The target was the ascorbate-specific PTS system EIIA component from Shigella boydii serotype 4.

Target sequence: MKLRDSLAENKSIRLQAEAETWQDAVKIGVDLLVAADVVEPRYYQAILDAVEQHGPYFVLAPGLAMPHGRPEEGVKKTGFALVTLKKPLEFNHEDNDPVDILITMAAVDANTHQEVGIMQIVNLFEDEENFDRLRACRTEQEVLDLIDRTNAAA

Starting binder sequence: MSEEAKKEIYKKAERIWEMFKEELKGYNEKIVVRFLFFSWLHQAIYFMREKGIKNVSKEEIEEIKDKAYKMLLNKVKANN

Computed backbone of the complex, before any changes:
């Protein structure tokens, strides 16, 4: 599954969202996946429980988080949601706070999580300028065009 | 770039390994190294921006990236 196709097919893009807490921000992305029948509602609490146990493990780089749970925690199919925040939020990460880009990942197994999930996010942001380009997007089509241009340049 | 700034940037590579090593346990080695380098790179860029570090030559940037990559690769291989 391609990141681009998942976002388009599941209608799982929310730009310039408002959230008061990191939990609220994570919920926006998970709710998009619930609405698309990608995950069960319990996926949200599984993510929160993992943060309680392990800290903010999914804050990958400055400004960027990839909220995710395990396949057995309510994943129905592989999919992505993208949320950008109007105001960056503290996730209590020592090095990568604040966060304003969340790509929620649901993967049906560990190999899919690595090869489809992590690698597509790494590929998108390998061009450092894509952080600000994504922050500037105001429409779904602008996001899809950015991903398409990045994939074509690779 | 000053030697102090380089020391801090290389120290971030060690912090990133410690930060993610438990989460990435059992992952494919190539993916782990690629991800850790990705995370390090963006922390390094952020650090340089916060410190106002500018006008670093392309050659010096590539040298720093190469050294950090090798540091991360060695950490991952030593832990396998």
């Amino acid at each position: 599954m391609k990141l681009r196709d998942s976002l388009a097919e599941n209608k799982s893009i929310r730009l310039q969202a408002e959230a008061e807490t990191w939990q609220d921000a994570v919920k926006i992305g998970v709710d998009l996946l619930v609405a698309a029948d990608v995950v069960e509602p319990r996926y949200y609490q599984a993510i929160l429980d993992a943060v309680e146990q392990h800290g903010p493990y999914f804050v990958l780089a400055p400004g960027l988080a990839m909220p995710h749970g395990r396949p057995e925690e309510g994943v129905k199919k592989t999919g992505f949601a993208l949320v950008t925040l109007k105001k960056p939020l503290e996730f209590n990460h020592e090095d990568n706070d604040p966060v304003d880009i969340l790509i929620t990942m649901a993967a049906v197994d560990a190999n899919t999580h690595q090869e489809v999930g992590i690698m597509q996010i790494v590929n998108l942001f390998e061009d450092e300028e894509n952080f600000d380009r994504l922050r500037a997007c105001r429409t779904e089509q602008e996001v899809l065009d950015l991903i398409d241009r990045t994939n074509a340049a690779a | 770039m000053s030697e102090e700034a380089k020391k801090e940037i290389y120290k971030k590579a060690e912090r990133i390994w410690e930060m993610f090593k438990e989460e990435l346990k059992g992952y494919n080695e190539k993916i782990v190294v690629r991800f850790l380098f990705f995370s390090w790179l963006h922390q390094a860029i952020y650090f340089m921006r916060e410190k106002g570090i500018k006008n670093v030559s392309k050659e010096e940037i590539e040298e720093i990236k190469d050294k950090a990559y090798k540091m991360l690769l060695n950490k991952v291989k030593a832990n396998n």

All structures and outcomes described here were predicted by a model, and none was measured in an experiment.

## Mutant 1: Y27S

The swap Y27S, in a binder loop, came out behind the starting design in the prediction. Tyr27 had hydrogen-bonded to the target's His113 and rested against His113, Gln114 and Ile118. Serine reached only Gln114, and its hydrogen bond there apparently could not replace the broad surface of an aromatic ring.

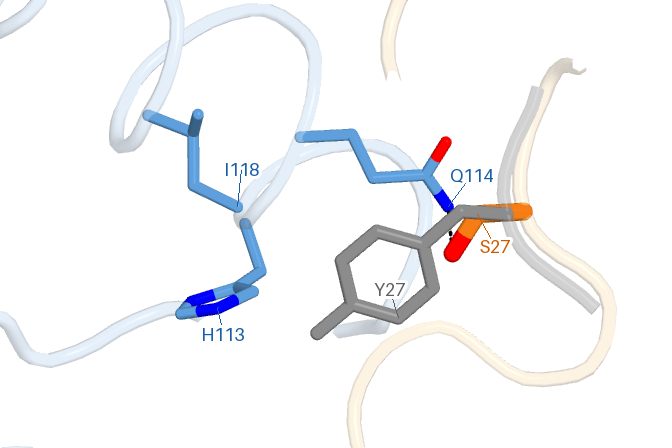
Y27S, with the old side chain in gray, the new one in orange and target His113, Gln114 and Ile118 in blue. Throughout, dashed lines are the polar contacts of just the one model drawn; the text goes by what most predictions agree on, which may be fewer bonds.

## Mutant 2: R34Y and S39W

Together, R34Y and S39W in helix 2 made the design far less likely to bind, by the model. Arg34 had engaged the target's Met119, Val122, Asn123 and Glu126, while Ser39 hydrogen-bonded to the target backbone at Leu60. The mutant could not be placed reliably. Tryptophan may have been too bulky for serine's spot, but neither swap was tested alone.

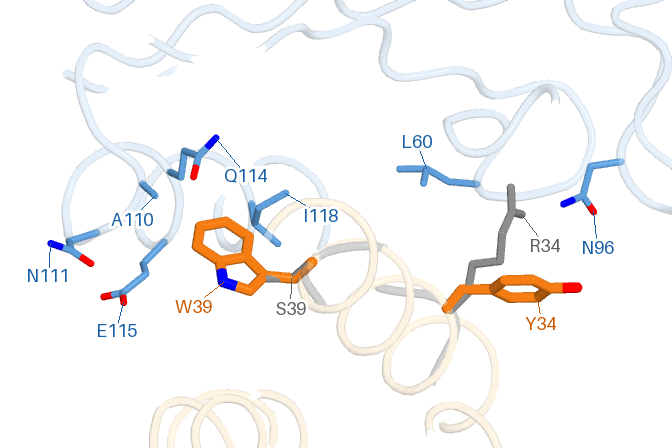
R34Y and S39W, with the old binder overlaid on the new pose and target Leu60, Asn96, Gln114 and Ile118 drawn.

## Mutant 3: E23F and Y27N

Pairing E23F in helix 1 with Y27N in the loop left the prediction about level. Asn27 kept only target Gln114, but Phe23 added target His68 and Ile118 to the Tyr57 contact that glutamate had made. The new ring may have compensated for the lost one by covering Ile118 from another position.

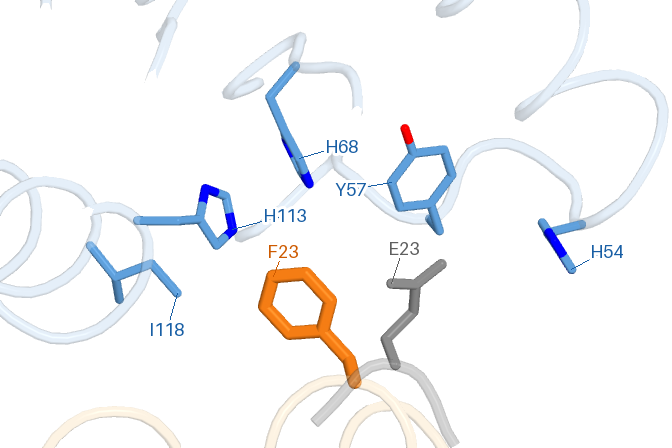
E23F with target Tyr57, His68 and Ile118.

## Mutant 4: Q43I

With Q43I in helix 2, the design fell behind in the prediction. Gln43 had leaned on target Pro62 and hydrogen-bonded to Asn96. Isoleucine gave up both interactions and set a nonpolar side chain against target Asp95 and Asn96, probably a poor match for such polar neighbors.

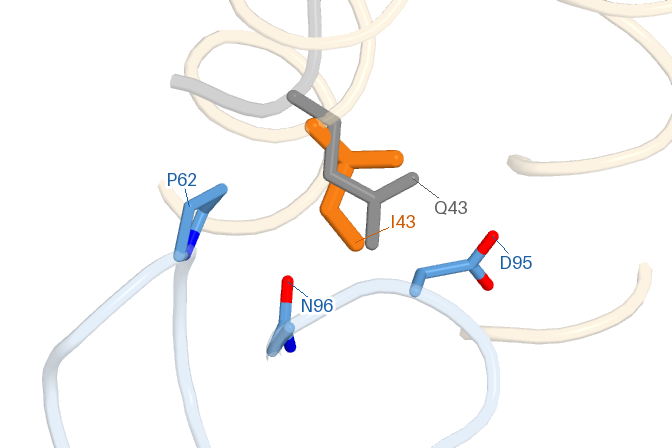
Q43I with target Pro62, Asp95 and Asn96.

## Mutant 5: R34K

R34K in helix 2 made little difference to predicted binding. Like arginine, lysine lay along target Met119 and Val122 and formed a salt bridge with Glu126. It lacked the hydrogen bond to target Asn123, which therefore seemed dispensable.

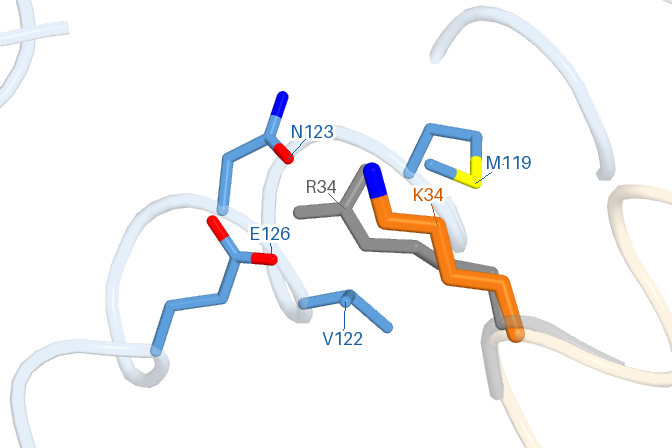
R34K with target Met119, Val122, Asn123 and Glu126.

## Mutant 6: R34K and N74D

Combining R34K with N74D in helix 3 gave a mutant about as likely to bind as the starting design, by the model. Position 74 had no lasting target contact before or after. Lys34 still touched target Met119 and Val122 but made neither of arginine's polar links, suggesting that even the Glu126 salt bridge contributed little.

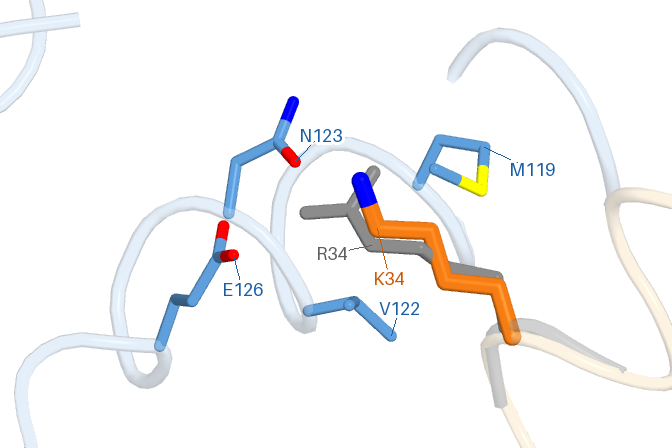
R34K in the double mutant, with target Met119, Val122, Asn123 and Glu126.

## Mutant 7: Q43H

The helix 2 swap Q43H roughly tied with the starting design in the prediction. Histidine preserved glutamine's contact with target Pro62 and its hydrogen bond to Asn96, and also touched Asp95. Set beside the isoleucine result, this suggested that the position suited a side chain able to hydrogen-bond.

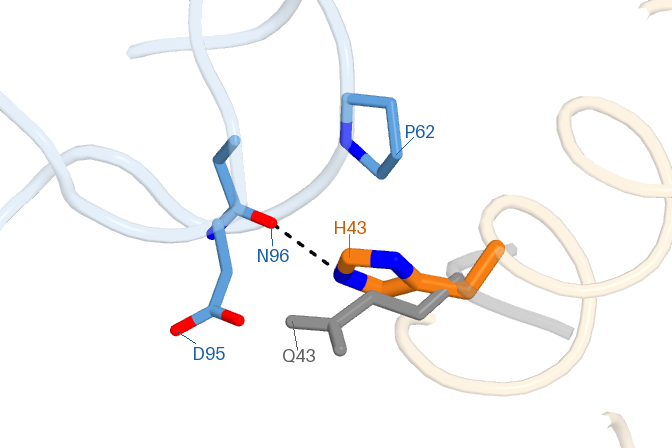
Q43H with target Pro62, Asp95 and Asn96.

## Mutant 8: Y27H

Y27H in the loop came out far behind in the prediction. Histidine touched only target Glu115, abandoning tyrosine's contacts with His113, Gln114 and Ile118. The backbone hydrogen bond involving binder Asn28 also moved from target Gln114 to Glu115. The smaller, more polar ring seemed to seat the loop differently, so aromatic character alone was apparently insufficient.

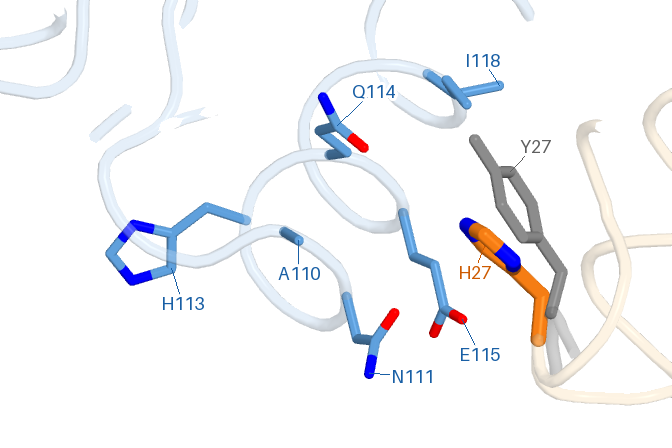
Y27H with target His113, Gln114, Glu115 and Ile118.

## Mutant 9: M19E and N28D

M19E in helix 1 and N28D in the loop put the design slightly ahead in the prediction. Met19 had rested against target His93 and Asp95, whereas Glu19 kept His93 and gained a hydrogen bond to it. Asp28 retained asparagine's backbone hydrogen bond with target Gln114. A carboxylate is a plausible partner for histidine, but the gain could not be assigned to either swap. Both were carried forward in the new running best.

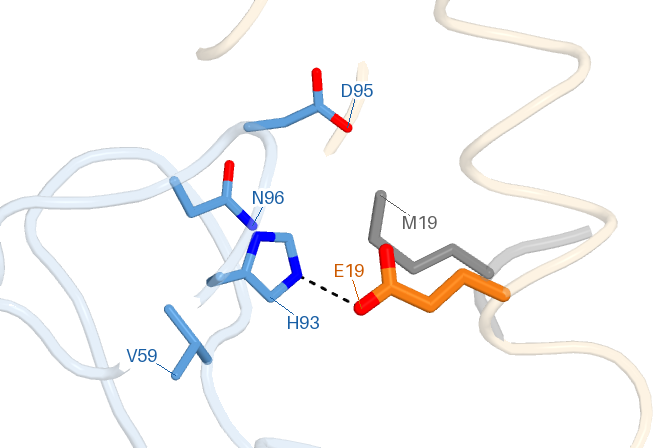
M19E with target Val59, His93, Asp95 and Asn96.

## Mutant 10: I31H and R34S

By the model, I31H with R34S in helix 2 was far less likely to bind than the running best. His31 kept isoleucine's contacts with target Gln114, Glu115 and Met119, even adding a hydrogen bond to Gln114. Ser34 held target Met119 but lost Val122, Asn123 and Glu126. Reduced nonpolar cover over this target helix may have mattered, though the two effects could not be separated.

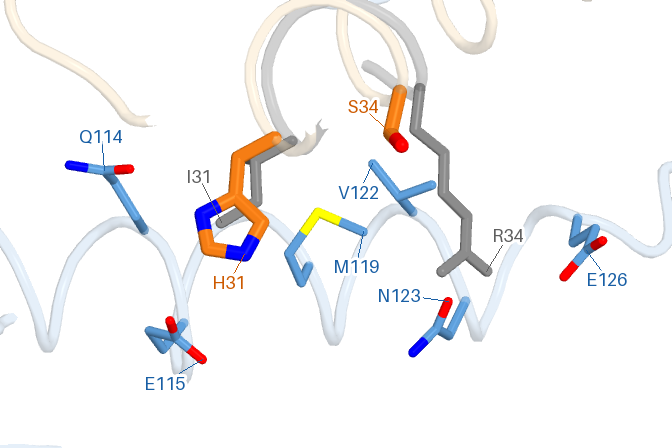
I31H and R34S with target Gln114, Glu115, Met119, Val122, Asn123 and Glu126.

## Mutant 11: I31V

The prediction hardly moved with I31V in helix 2. Valine, one carbon smaller, lost isoleucine's contacts with target Gln114 and Glu115 but stayed against Met119. That hydrophobic contact may have been the useful one.

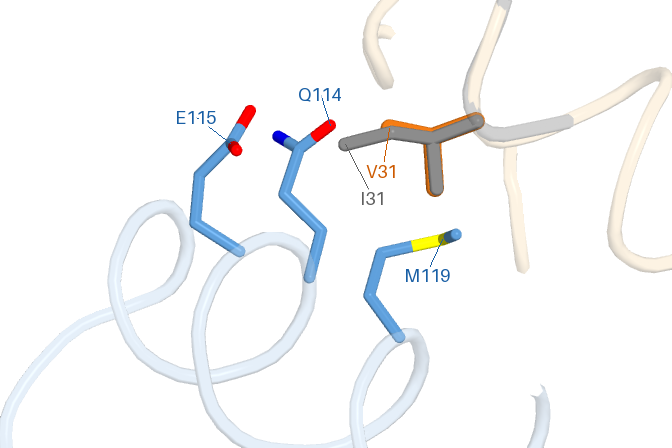
I31V with target Gln114, Glu115 and Met119.

## Mutant 12: Y27L

The loop swap Y27L probably made binding less likely, by the model. Leucine touched target Gln114 but missed His113 and Ile118, and binder Asp28 lost its backbone hydrogen bond with Gln114. Hydrophobicity without tyrosine's reach did not appear to be enough.

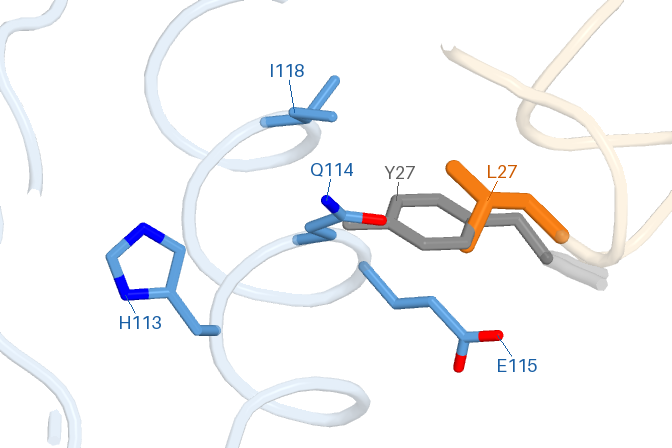
Y27L with target His113, Gln114, Glu115 and Ile118.

## Mutant 13: E19S

E19S in helix 1 finished about even with the running best in the prediction. Serine only grazed target His93, to which glutamate had hydrogen-bonded, while binder Arg15 regained a salt bridge with target Glu94. Either these changes offset each other or the His93 bond was worth little.

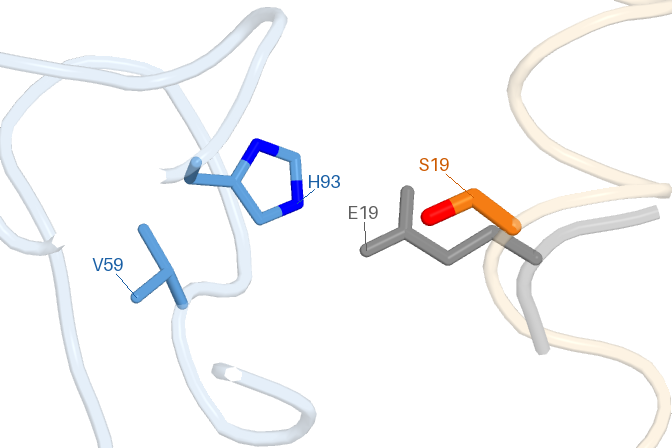
E19S with target Val59 and His93.

## Mutant 14: Y46R

Y46R in helix 2 came out ahead in the prediction. Tyrosine had only rested on target Pro62. Arginine kept that contact and added hydrogen bonds to the target backbone at Asp95 and Asp97, while binder His42 also reached Pro62. A long, positive hydrogen-bond donor probably suited the backbone carbonyls of this acidic loop. The swap joined the running best.

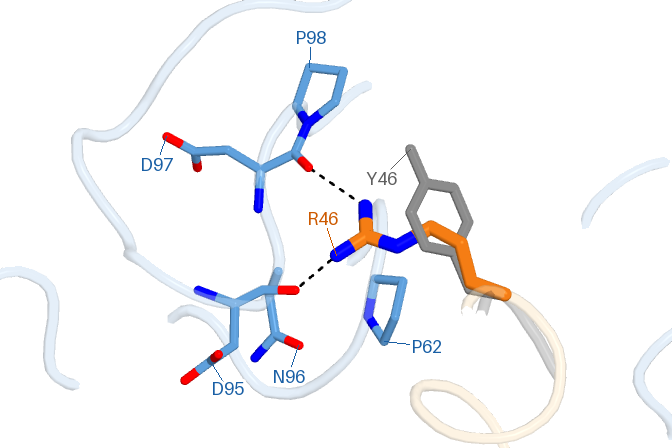
Y46R with target Pro62, Asp95, Asn96 and Asp97.

## Mutant 15: A5L and R34K

Adding A5L in helix 1 and R34K in helix 2 left predicted binding essentially unchanged. Neither alanine nor leucine at position 5 consistently met the target. Lys34 reproduced arginine's contacts with target Met119, Val122, Asn123 and Glu126, again behaving as a close substitute.

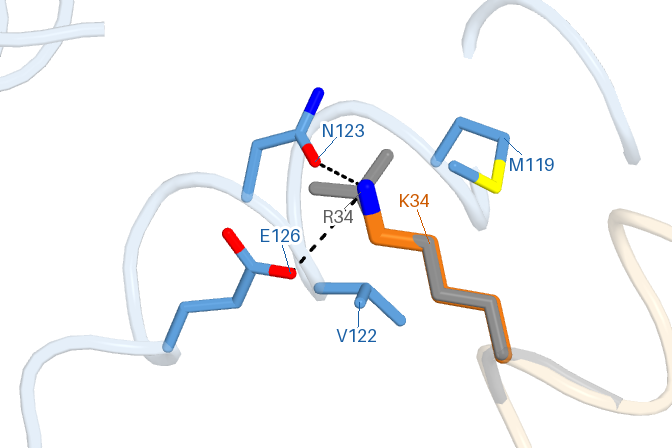
R34K with target Met119, Val122, Asn123 and Glu126.

## Mutant 16: L41R

With L41R in helix 2, the design became slightly more likely to bind, by the model. Leucine had made no persistent target contact, but arginine hydrogen-bonded to the backbone of target Glu126 and formed a salt bridge with Glu128. Binder Arg49 lost its own bridge to Glu128, which may explain why the gain was small. L41R was kept in the running best.

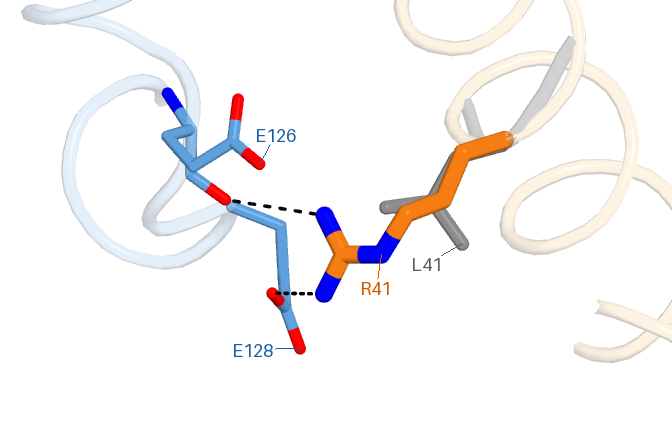
L41R with target Glu126 and Glu128.

## Mutant 17: F20H

F20H in helix 1 was on a par with the running best in the prediction. Phenylalanine had sat against target Leu60, whereas histidine only brushed Tyr57 and Leu60. The contact seemed to matter little, perhaps because binder Phe35 also covered Leu60.

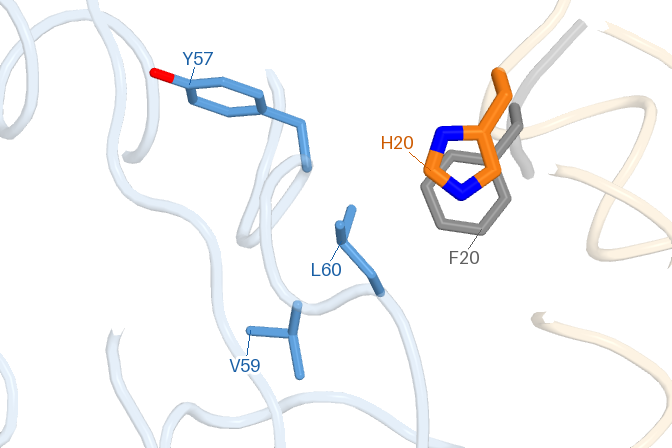
F20H with target Tyr57, Val59 and Leu60.

## Mutant 18: E19H and I45D

E19H in helix 1 and I45D in helix 2 produced no clear shift in the prediction. His19 preserved glutamate's hydrogen bond to target His93. Asp45 touched target Glu128 as isoleucine had, but brought like charges together, and binder Arg41 switched its salt bridge from Glu128 to Glu126. The contacts did not clearly explain why the expected repulsion was tolerated.

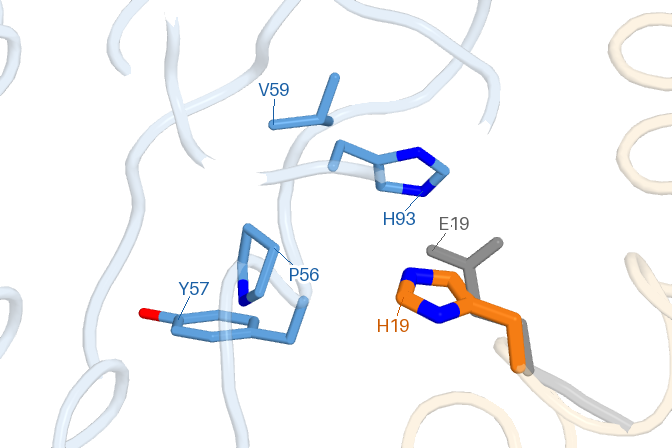
E19H with target Pro56, Tyr57, Val59 and His93.

## Mutant 19: R34Q

After R34Q in helix 2, the design was about as likely to bind as before, by the model. Glutamine kept target Met119 but lost Val122, Asn123 and Glu126. Serine had lost the same partners in mutant 10, so those losses alone were unlikely to explain that large setback. His31, serine's shortness or their combination remained possible causes.

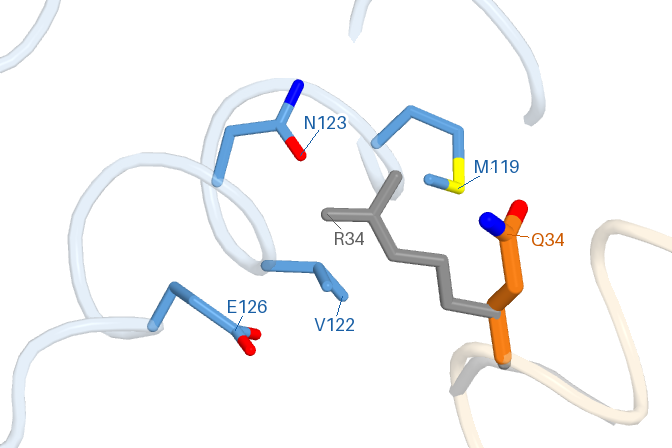
R34Q with target Met119, Val122, Asn123 and Glu126.

## The overall best

Mutant 16, carrying M19E, N28D, L41R and Y46R, was the overall best. It came out far ahead of the starting design in the prediction, with a confidently modelled interface.

Final binder sequence: MSEEAKKEIYKKAERIWEEFKEELKGYDEKIVVRFLFFSWRHQAIRFMREKGIKNVSKEEIEEIKDKAYKMLLNKVKANN

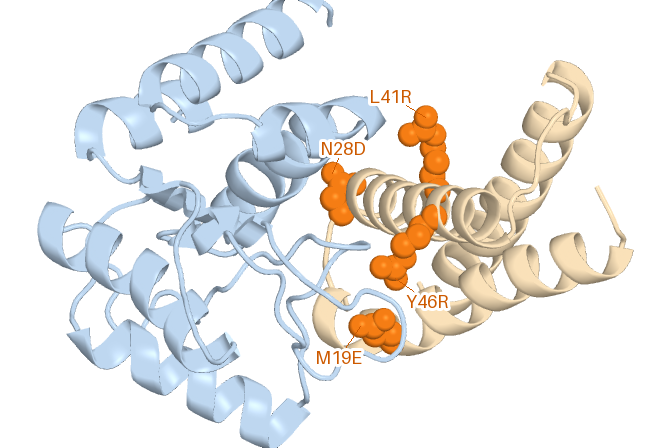
The whole final complex, with the target in pale blue, the binder in pale orange and the side chains changed from the start as orange spheres.

## What this target wants from a binder

The predictions favored a binder whose helix 2 supplied most of the interface. Its Phe35 and Phe38 covered the target's hydrophobic Leu60, Ala61, Leu64, Ile118, Val122 and Phe125, while its Ser39 and His42 hydrogen-bonded to the target backbone. None of these four was swapped alone, so their importance was inferred from contacts.

The clearest preferences lay around that core. The model favored tyrosine at binder position 27, spanning target His113, Gln114 and Ile118, and glutamine or histidine at 43, bonding to target Asn96. It also favored arginine at 46 and, more mildly, at 41, each reaching the backbone of an acidic stretch of the target. Binder positions 19 and 20 were more forgiving, 31 accepted isoleucine or valine, and 34 accepted the long side chains of arginine, lysine or glutamine.

The predictions argued against isoleucine at 43, the pairs R34Y with S39W and I31H with R34S, and replacing Tyr27, whose loss was tolerated only when binder Phe23 arrived with it.